Interviewer: The target is a uL15 family ribosomal protein from Enterobacteriaceae, possibly a single domain of it, and the binder is a nanobody.

The target sequence is: FKSLTLKYNAEITLSDLQGLAGEEIDVSTLKAVGLVPQLAKSVKVILSGAIERKVTLKGVNATKGAKAAIEAAGGSVA

The starting nanobody is: QVQLQESGGGLVQAGGSLRLSCAASGTTSDDYTAGWYRQAPGKQREWVAGITVRGRTYYADFVKGRFTISRDNAKNTVFLQMNSLKPEDTAVYYCNRIDYRYYDDDVPWGKGTQVTVSS

Where is the site?

Designer: It combines the target's helix from Lys64 to Ala73, the flanking Thr63 and Gly74, a loop from Leu47 to Lys54, and Leu14. Numbering is sequential along each chain, without an antibody scheme. All the structures and binding effects here are computed, and none is measured. Mutations are always in the nanobody, each made on the best design so far.

Interviewer: Should I expect I98Y, in CDR3, to boost binding?

Designer: No, the prediction is a decline. The binder's Ile98 rests against the target's Leu47 and Ala68, and with tyrosine there is no reliable placement for the nanobody. The ring may be too bulky for that space.

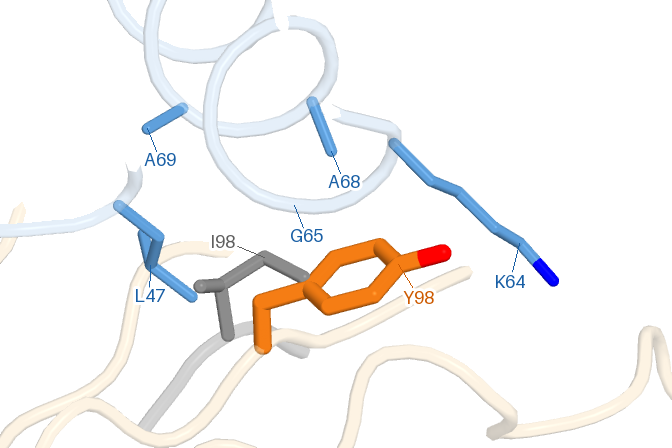
I98Y near target Leu47, Gly65, Ala68 and Ala69, with the old side chain gray, the new one orange and target residues blue. These views use one predicted model apiece and draw its polar contacts as dashes; the description keeps to bonds found in a majority of the models.

Interviewer: Tell me whether the Y58E variant gains or loses affinity.

Designer: It loses a great deal of predicted affinity. Tyr58, in CDR2, hydrogen-bonds to the backbone of target Glu52 and covers Ala73 and Gly74. The glutamate variant has no dependable bound arrangement, plausibly because it trades the ring for a negative charge near an acidic residue.

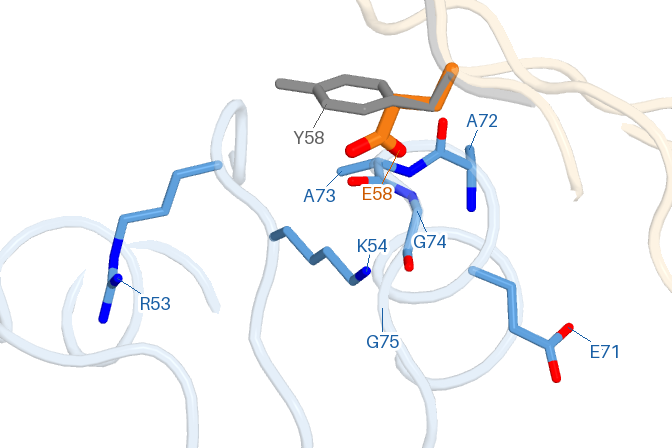
Y58E laid onto the earlier design's pose, near target Arg53, Ala73 and Gly74.

Interviewer: What's the binding verdict on Y58Q?

Designer: Unfavorable: weaker predicted binding. Glutamine keeps the contacts with target Ala73 and Gly74 but loses the hydrogen bond to Glu52's backbone. A neutral replacement costs less than an acidic one, yet neither seems to supply tyrosine's reach and flat surface.

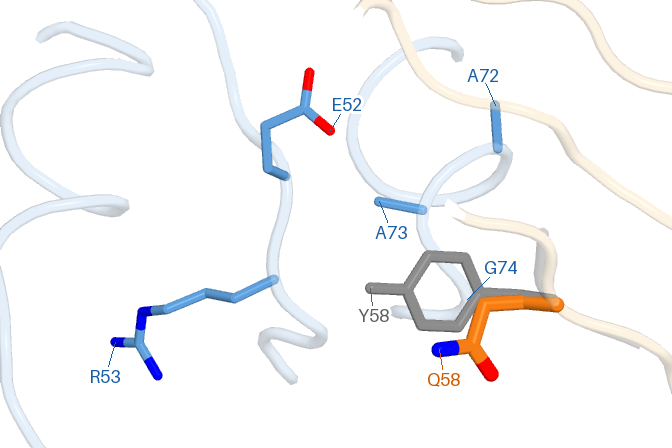
Y58Q near target Glu52, Ala73 and Gly74.

Interviewer: Is binding gained or reduced with D105Y?

Designer: Sharply reduced, in the prediction. Asp105, in CDR3, lies against target Thr63, and tyrosine leaves the placement uncertain. Thr63 sits just before the helix, where exposed backbone NH groups often welcome a small acidic side chain, so a large ring may be a poor substitute.

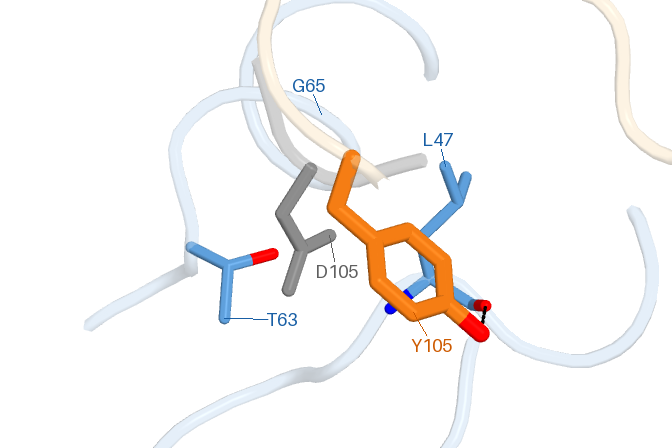
D105Y near target Leu47, Thr63 and Gly65.

Interviewer: Should I expect R56W to strengthen binding?

Designer: No, expect a decline. Arg56, in CDR2, only grazes target Glu52. Tryptophan makes fuller contact there, but the binder's Tyr100 loses target Ala69, and its Tyr103 loses Ser48. Removing a positive charge beside a glutamate may also cost something.

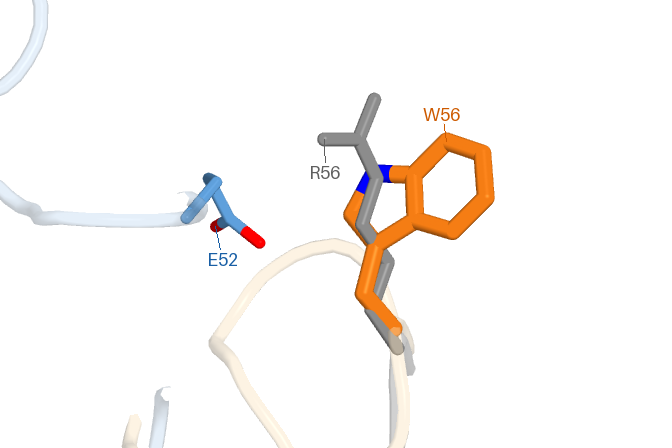
R56W beside target Glu52.

Interviewer: Does the I98V variant gain or lose affinity?

Designer: It gains predicted affinity and becomes the best design so far. Valine keeps isoleucine's contacts with target Leu47 and Ala68 and adds Gly65. Together with the tyrosine result, this suggests that a compact hydrophobic side chain lets CDR3 sit more snugly against the helix.

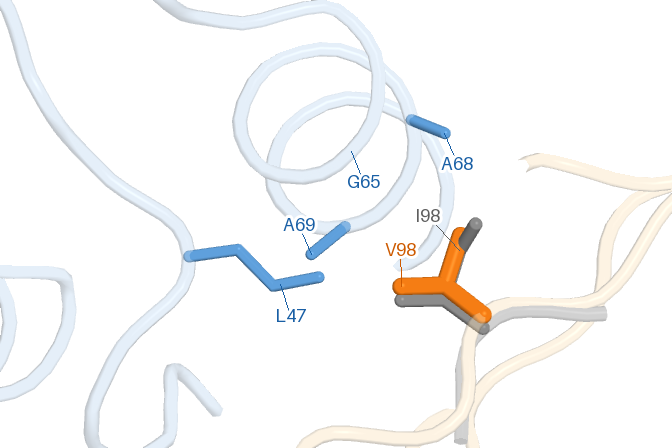
I98V near target Leu47, Gly65, Ala68 and Ala69.

Interviewer: With Val98 carried forward, what's the verdict on T52E?

Designer: Strongly unfavorable: much weaker modelled binding. The binder's Thr52, in CDR2, hydrogen-bonds to the target's Glu52 and nestles against it and Ala73. With glutamate, the complex can't be placed with confidence. The longer side chain lacks the hydroxyl and would probably face a like charge.

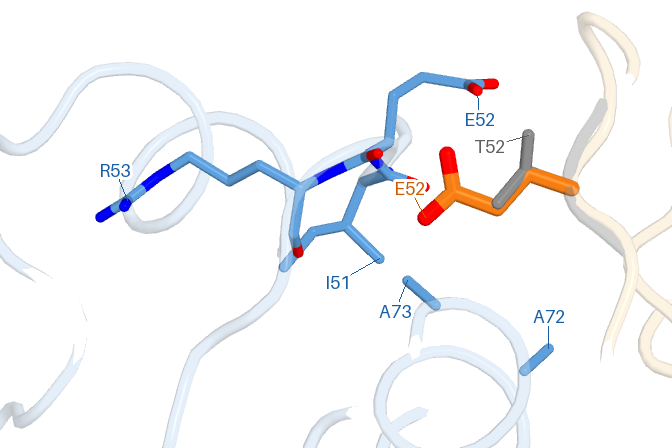
T52E laid onto the earlier design's pose, near target Glu52, Arg53 and Ala73.

Interviewer: Is binding gained or reduced with T52I and Y100R together?

Designer: Greatly reduced, by prediction, with no trustworthy pose. Isoleucine cannot make Thr52's side-chain hydrogen bond. Tyr100, in CDR3, touches target Leu14, Leu47, Ala50 and Ala69 and hydrogen-bonds to the backbone of target Ile51, so arginine brings charge to a largely nonpolar patch. This design can't separate the two effects.

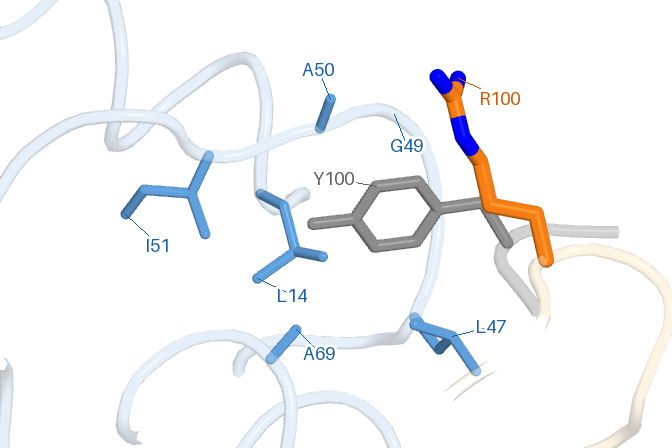
Y100R near target Leu14, Leu47, Ala50, Ile51 and Ala69.

Interviewer: Should I expect a boost from Y102W plus V107Y?

Designer: No, a decline is predicted. Both are in CDR3, where position 102 merely brushes target Leu47 with either ring. Val107 lies against target Lys64 and Ala68, while Tyr107 holds no consistent contact. A backbone hydrogen bond appears between binder Ile51 and target Ala72, evidently without compensating. The lost valine contacts are a plausible cause, but neither mutation is isolated.

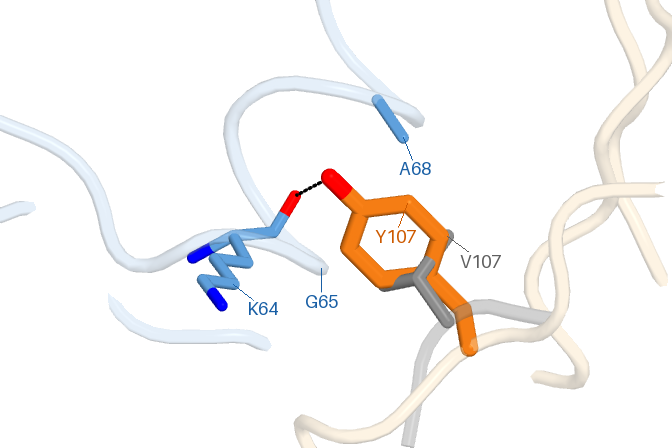
V107Y near target Lys64, Gly65 and Ala68.

Interviewer: Tell me whether the D104S variant gains or loses affinity.

Designer: It gains in the prediction, making it the best design so far. Asp104, in CDR3, touches target Thr63, whereas serine has no lasting contact. The backbone bond between binder Ile51 and target Ala72 appears again, but the previous design has it too and fares worse. The contacts don't really explain this gain.

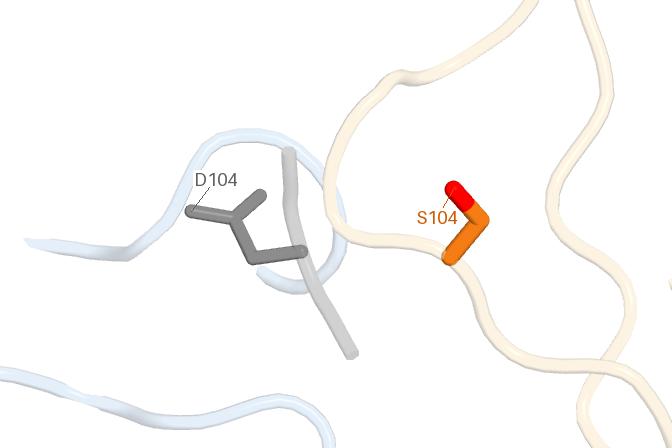
D104S, with the old binder laid onto the new pose and no target residue close enough to draw.

Interviewer: Now with Val98 and Ser104 in place, what's the verdict on T52R plus Y100R?

Designer: Very unfavorable: far weaker predicted binding, and no reliable pose. Thr52's hold on target Glu52 and Ala73 is at stake, as is Tyr100's nonpolar patch. Arginine at 52 might in principle pair with the glutamate, but it may be too long to fit. Again, the blame can't be divided.

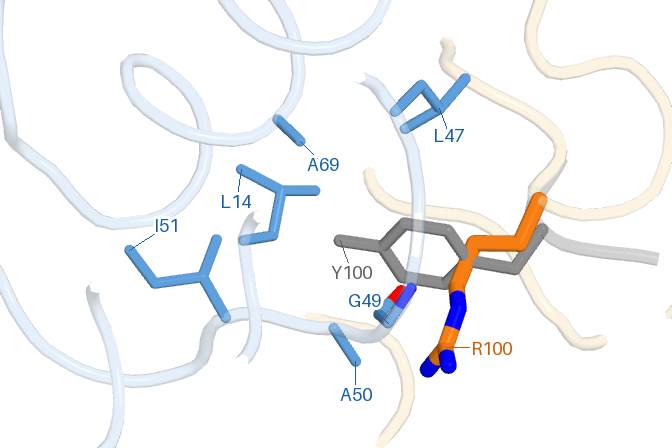
Y100R laid onto the earlier design's pose, near target Leu14, Leu47, Ala50 and Ala69.

Interviewer: Is binding gained or reduced with Y100R alone?

Designer: Reduced, as modelled. Arginine hydrogen-bonds to the backbone of target Gly49 and touches Gly49 and Ala50, but gives up tyrosine's contacts with Leu14, Leu47 and Ala69. The binder's Val98 also loses target Ala68. A new polar bond apparently doesn't repay the lost hydrophobic packing.

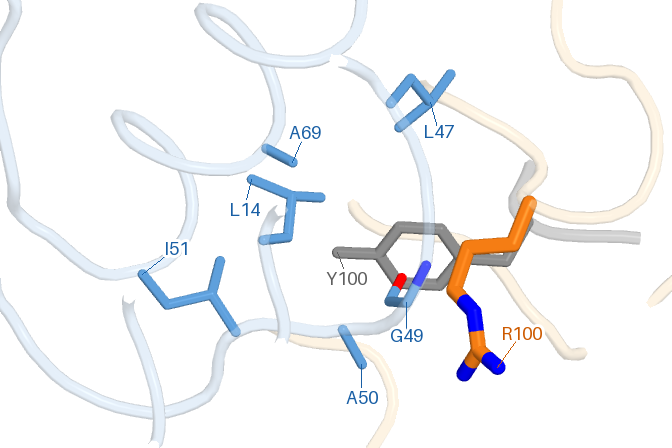
Y100R near target Leu14, Leu47, Gly49, Ala50 and Ala69.

Interviewer: Should I expect I51G to boost binding?

Designer: No, expect essentially no change. The binder's Ile51, in CDR2, bonds to target Ala72 backbone to backbone, and glycine does the same, which likely explains the indifference. Isoleucine stays.

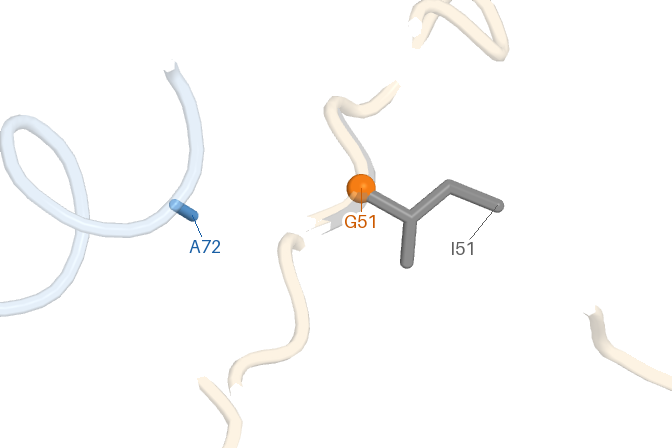
I51G beside target Ala72.

Interviewer: Does a variant with V53A and Y102K gain or lose affinity?

Designer: It gains predicted affinity and is now the best design so far. Binder position 53 keeps its backbone hydrogen bond to target Glu52, and neither residue at 102 makes a stable contact. Elsewhere, Tyr100 regains its hydrogen bond to the backbone of target Ile51, while binder Ile51 loses its bond to Ala72 and Tyr103 leaves Leu47. The benefit may be indirect, and neither mutation can take the credit alone.

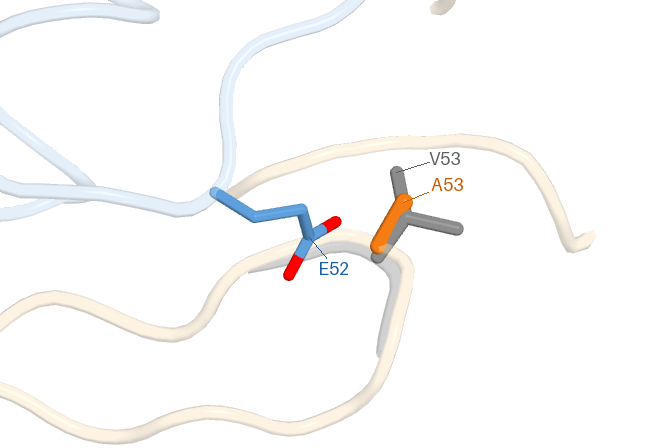
V53A beside target Glu52.

Interviewer: Keeping Ala53 and Lys102 as well, what's the verdict on R101D?

Designer: Indifferent: no real change in computed binding. Neither arginine nor aspartate at this CDR3 position engages the target consistently, which probably explains why reversing the charge matters so little. Arg101 stays.

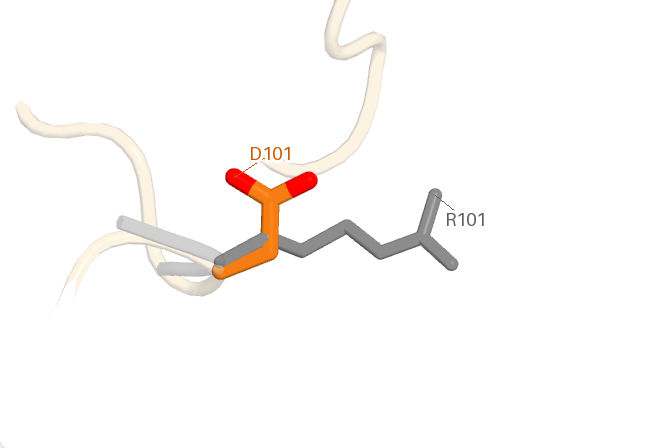
R101D, with no target residue close enough to draw.

Interviewer: Is binding gained or reduced with T52W?

Designer: Heavily reduced, in the prediction. Threonine hydrogen-bonds to target Glu52 and touches Ala73, while tryptophan leaves the pose unresolved. Every replacement here, alone or paired, is larger than threonine and lacks its hydroxyl, so I infer a tight space that suits a small hydrogen-bond donor.

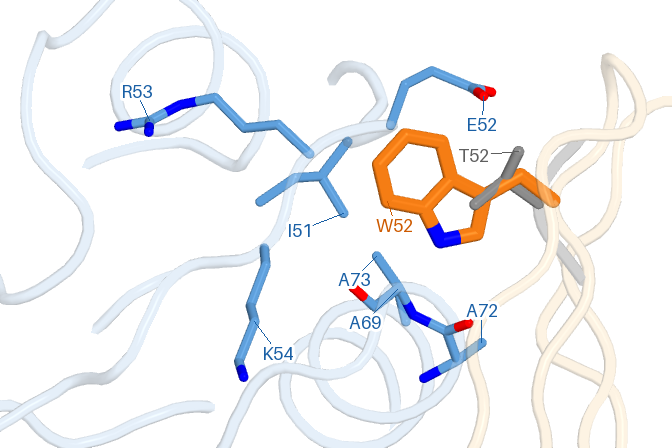
T52W laid onto the earlier design's pose, near target Glu52, Ala72 and Ala73.

Interviewer: Should I expect Y100R to help on this newer background?

Designer: No, expect a steep decline, with no credible placement. Here Tyr100 has both its four nonpolar contacts and its hydrogen bond to the backbone of target Ile51. Having more to lose may be why the same mutation costs more than before.

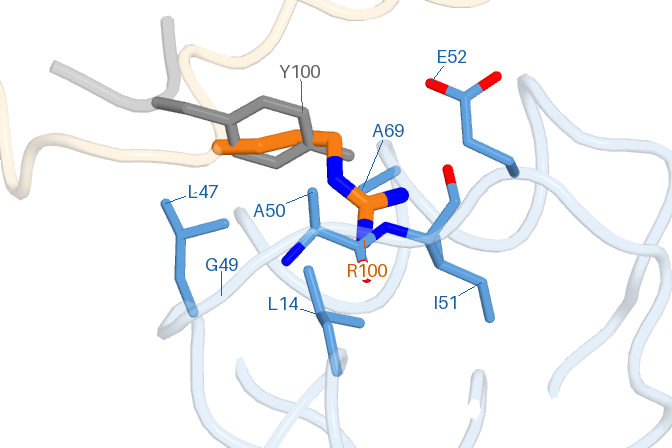
Y100R laid onto the earlier design's pose, near target Leu14, Leu47, Ala50, Ile51 and Ala69.

Interviewer: Tell me whether A34S with R54G gains or loses affinity.

Designer: Neither; predicted affinity is about the same. Position 34, in CDR1, only skims target Ala72 either way. Gly54 loses arginine's packing against target Glu52 but keeps the backbone hydrogen bond, which may be the part that matters. Neither mutation is kept.

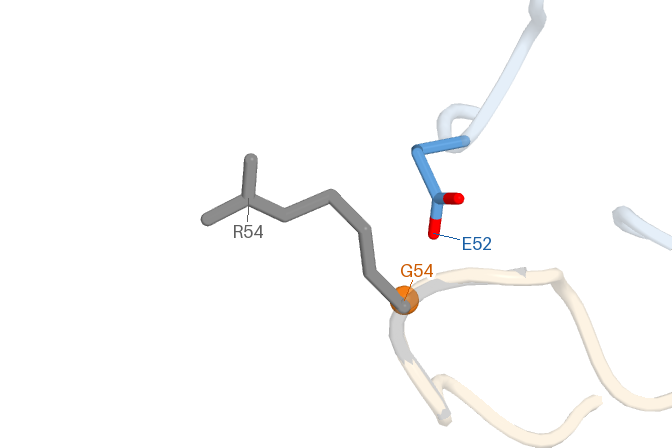
R54G beside target Glu52.

Interviewer: Which design comes out best overall?

Designer: The one carrying V53A, I98V, Y102K and D104S. It is predicted to bind far better than the start, with a confidently modelled interface.

Its sequence is: QVQLQESGGGLVQAGGSLRLSCAASGTTSDDYTAGWYRQAPGKQREWVAGITARGRTYYADFVKGRFTISRDNAKNTVFLQMNSLKPEDTAVYYCNRVDYRKYSDDVPWGKGTQVTVSS

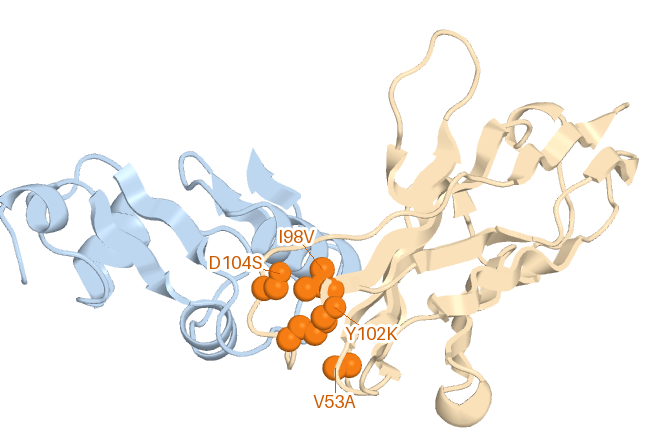
The whole final complex, with the target pale blue, the binder pale orange and side chains that differ from the start as orange spheres.

Interviewer: So what does this target want from a binder?

Designer: The predictions favor a small hydroxyl side chain at binder position 52 and tyrosine at 58, holding target Glu52 and the end of the helix, supported by backbone bonds from 53 and 54. In CDR3, they favor tyrosine at 100 over the leucine and alanine patch, and compact valine at 98. Aspartate suits 105, where it ends up hydrogen-bonding to target Thr63 and the backbone of Lys64 and Gly65. Val107 lies along the helix, though the evidence for it comes from a paired change. The binder's Thr33 and framework residues Tyr37 and Trp47 also meet the helix, the latter two bonding to Glu71, but none is varied.

Binder positions 51 and 101 look tolerant, and the favored design has Ala53, Lys102 and Ser104 for reasons the contacts leave unclear. The predictions argue against bulky rings at 52, 56, 98 and 105, acidic side chains at 52 and 58, and arginine in place of Tyr100.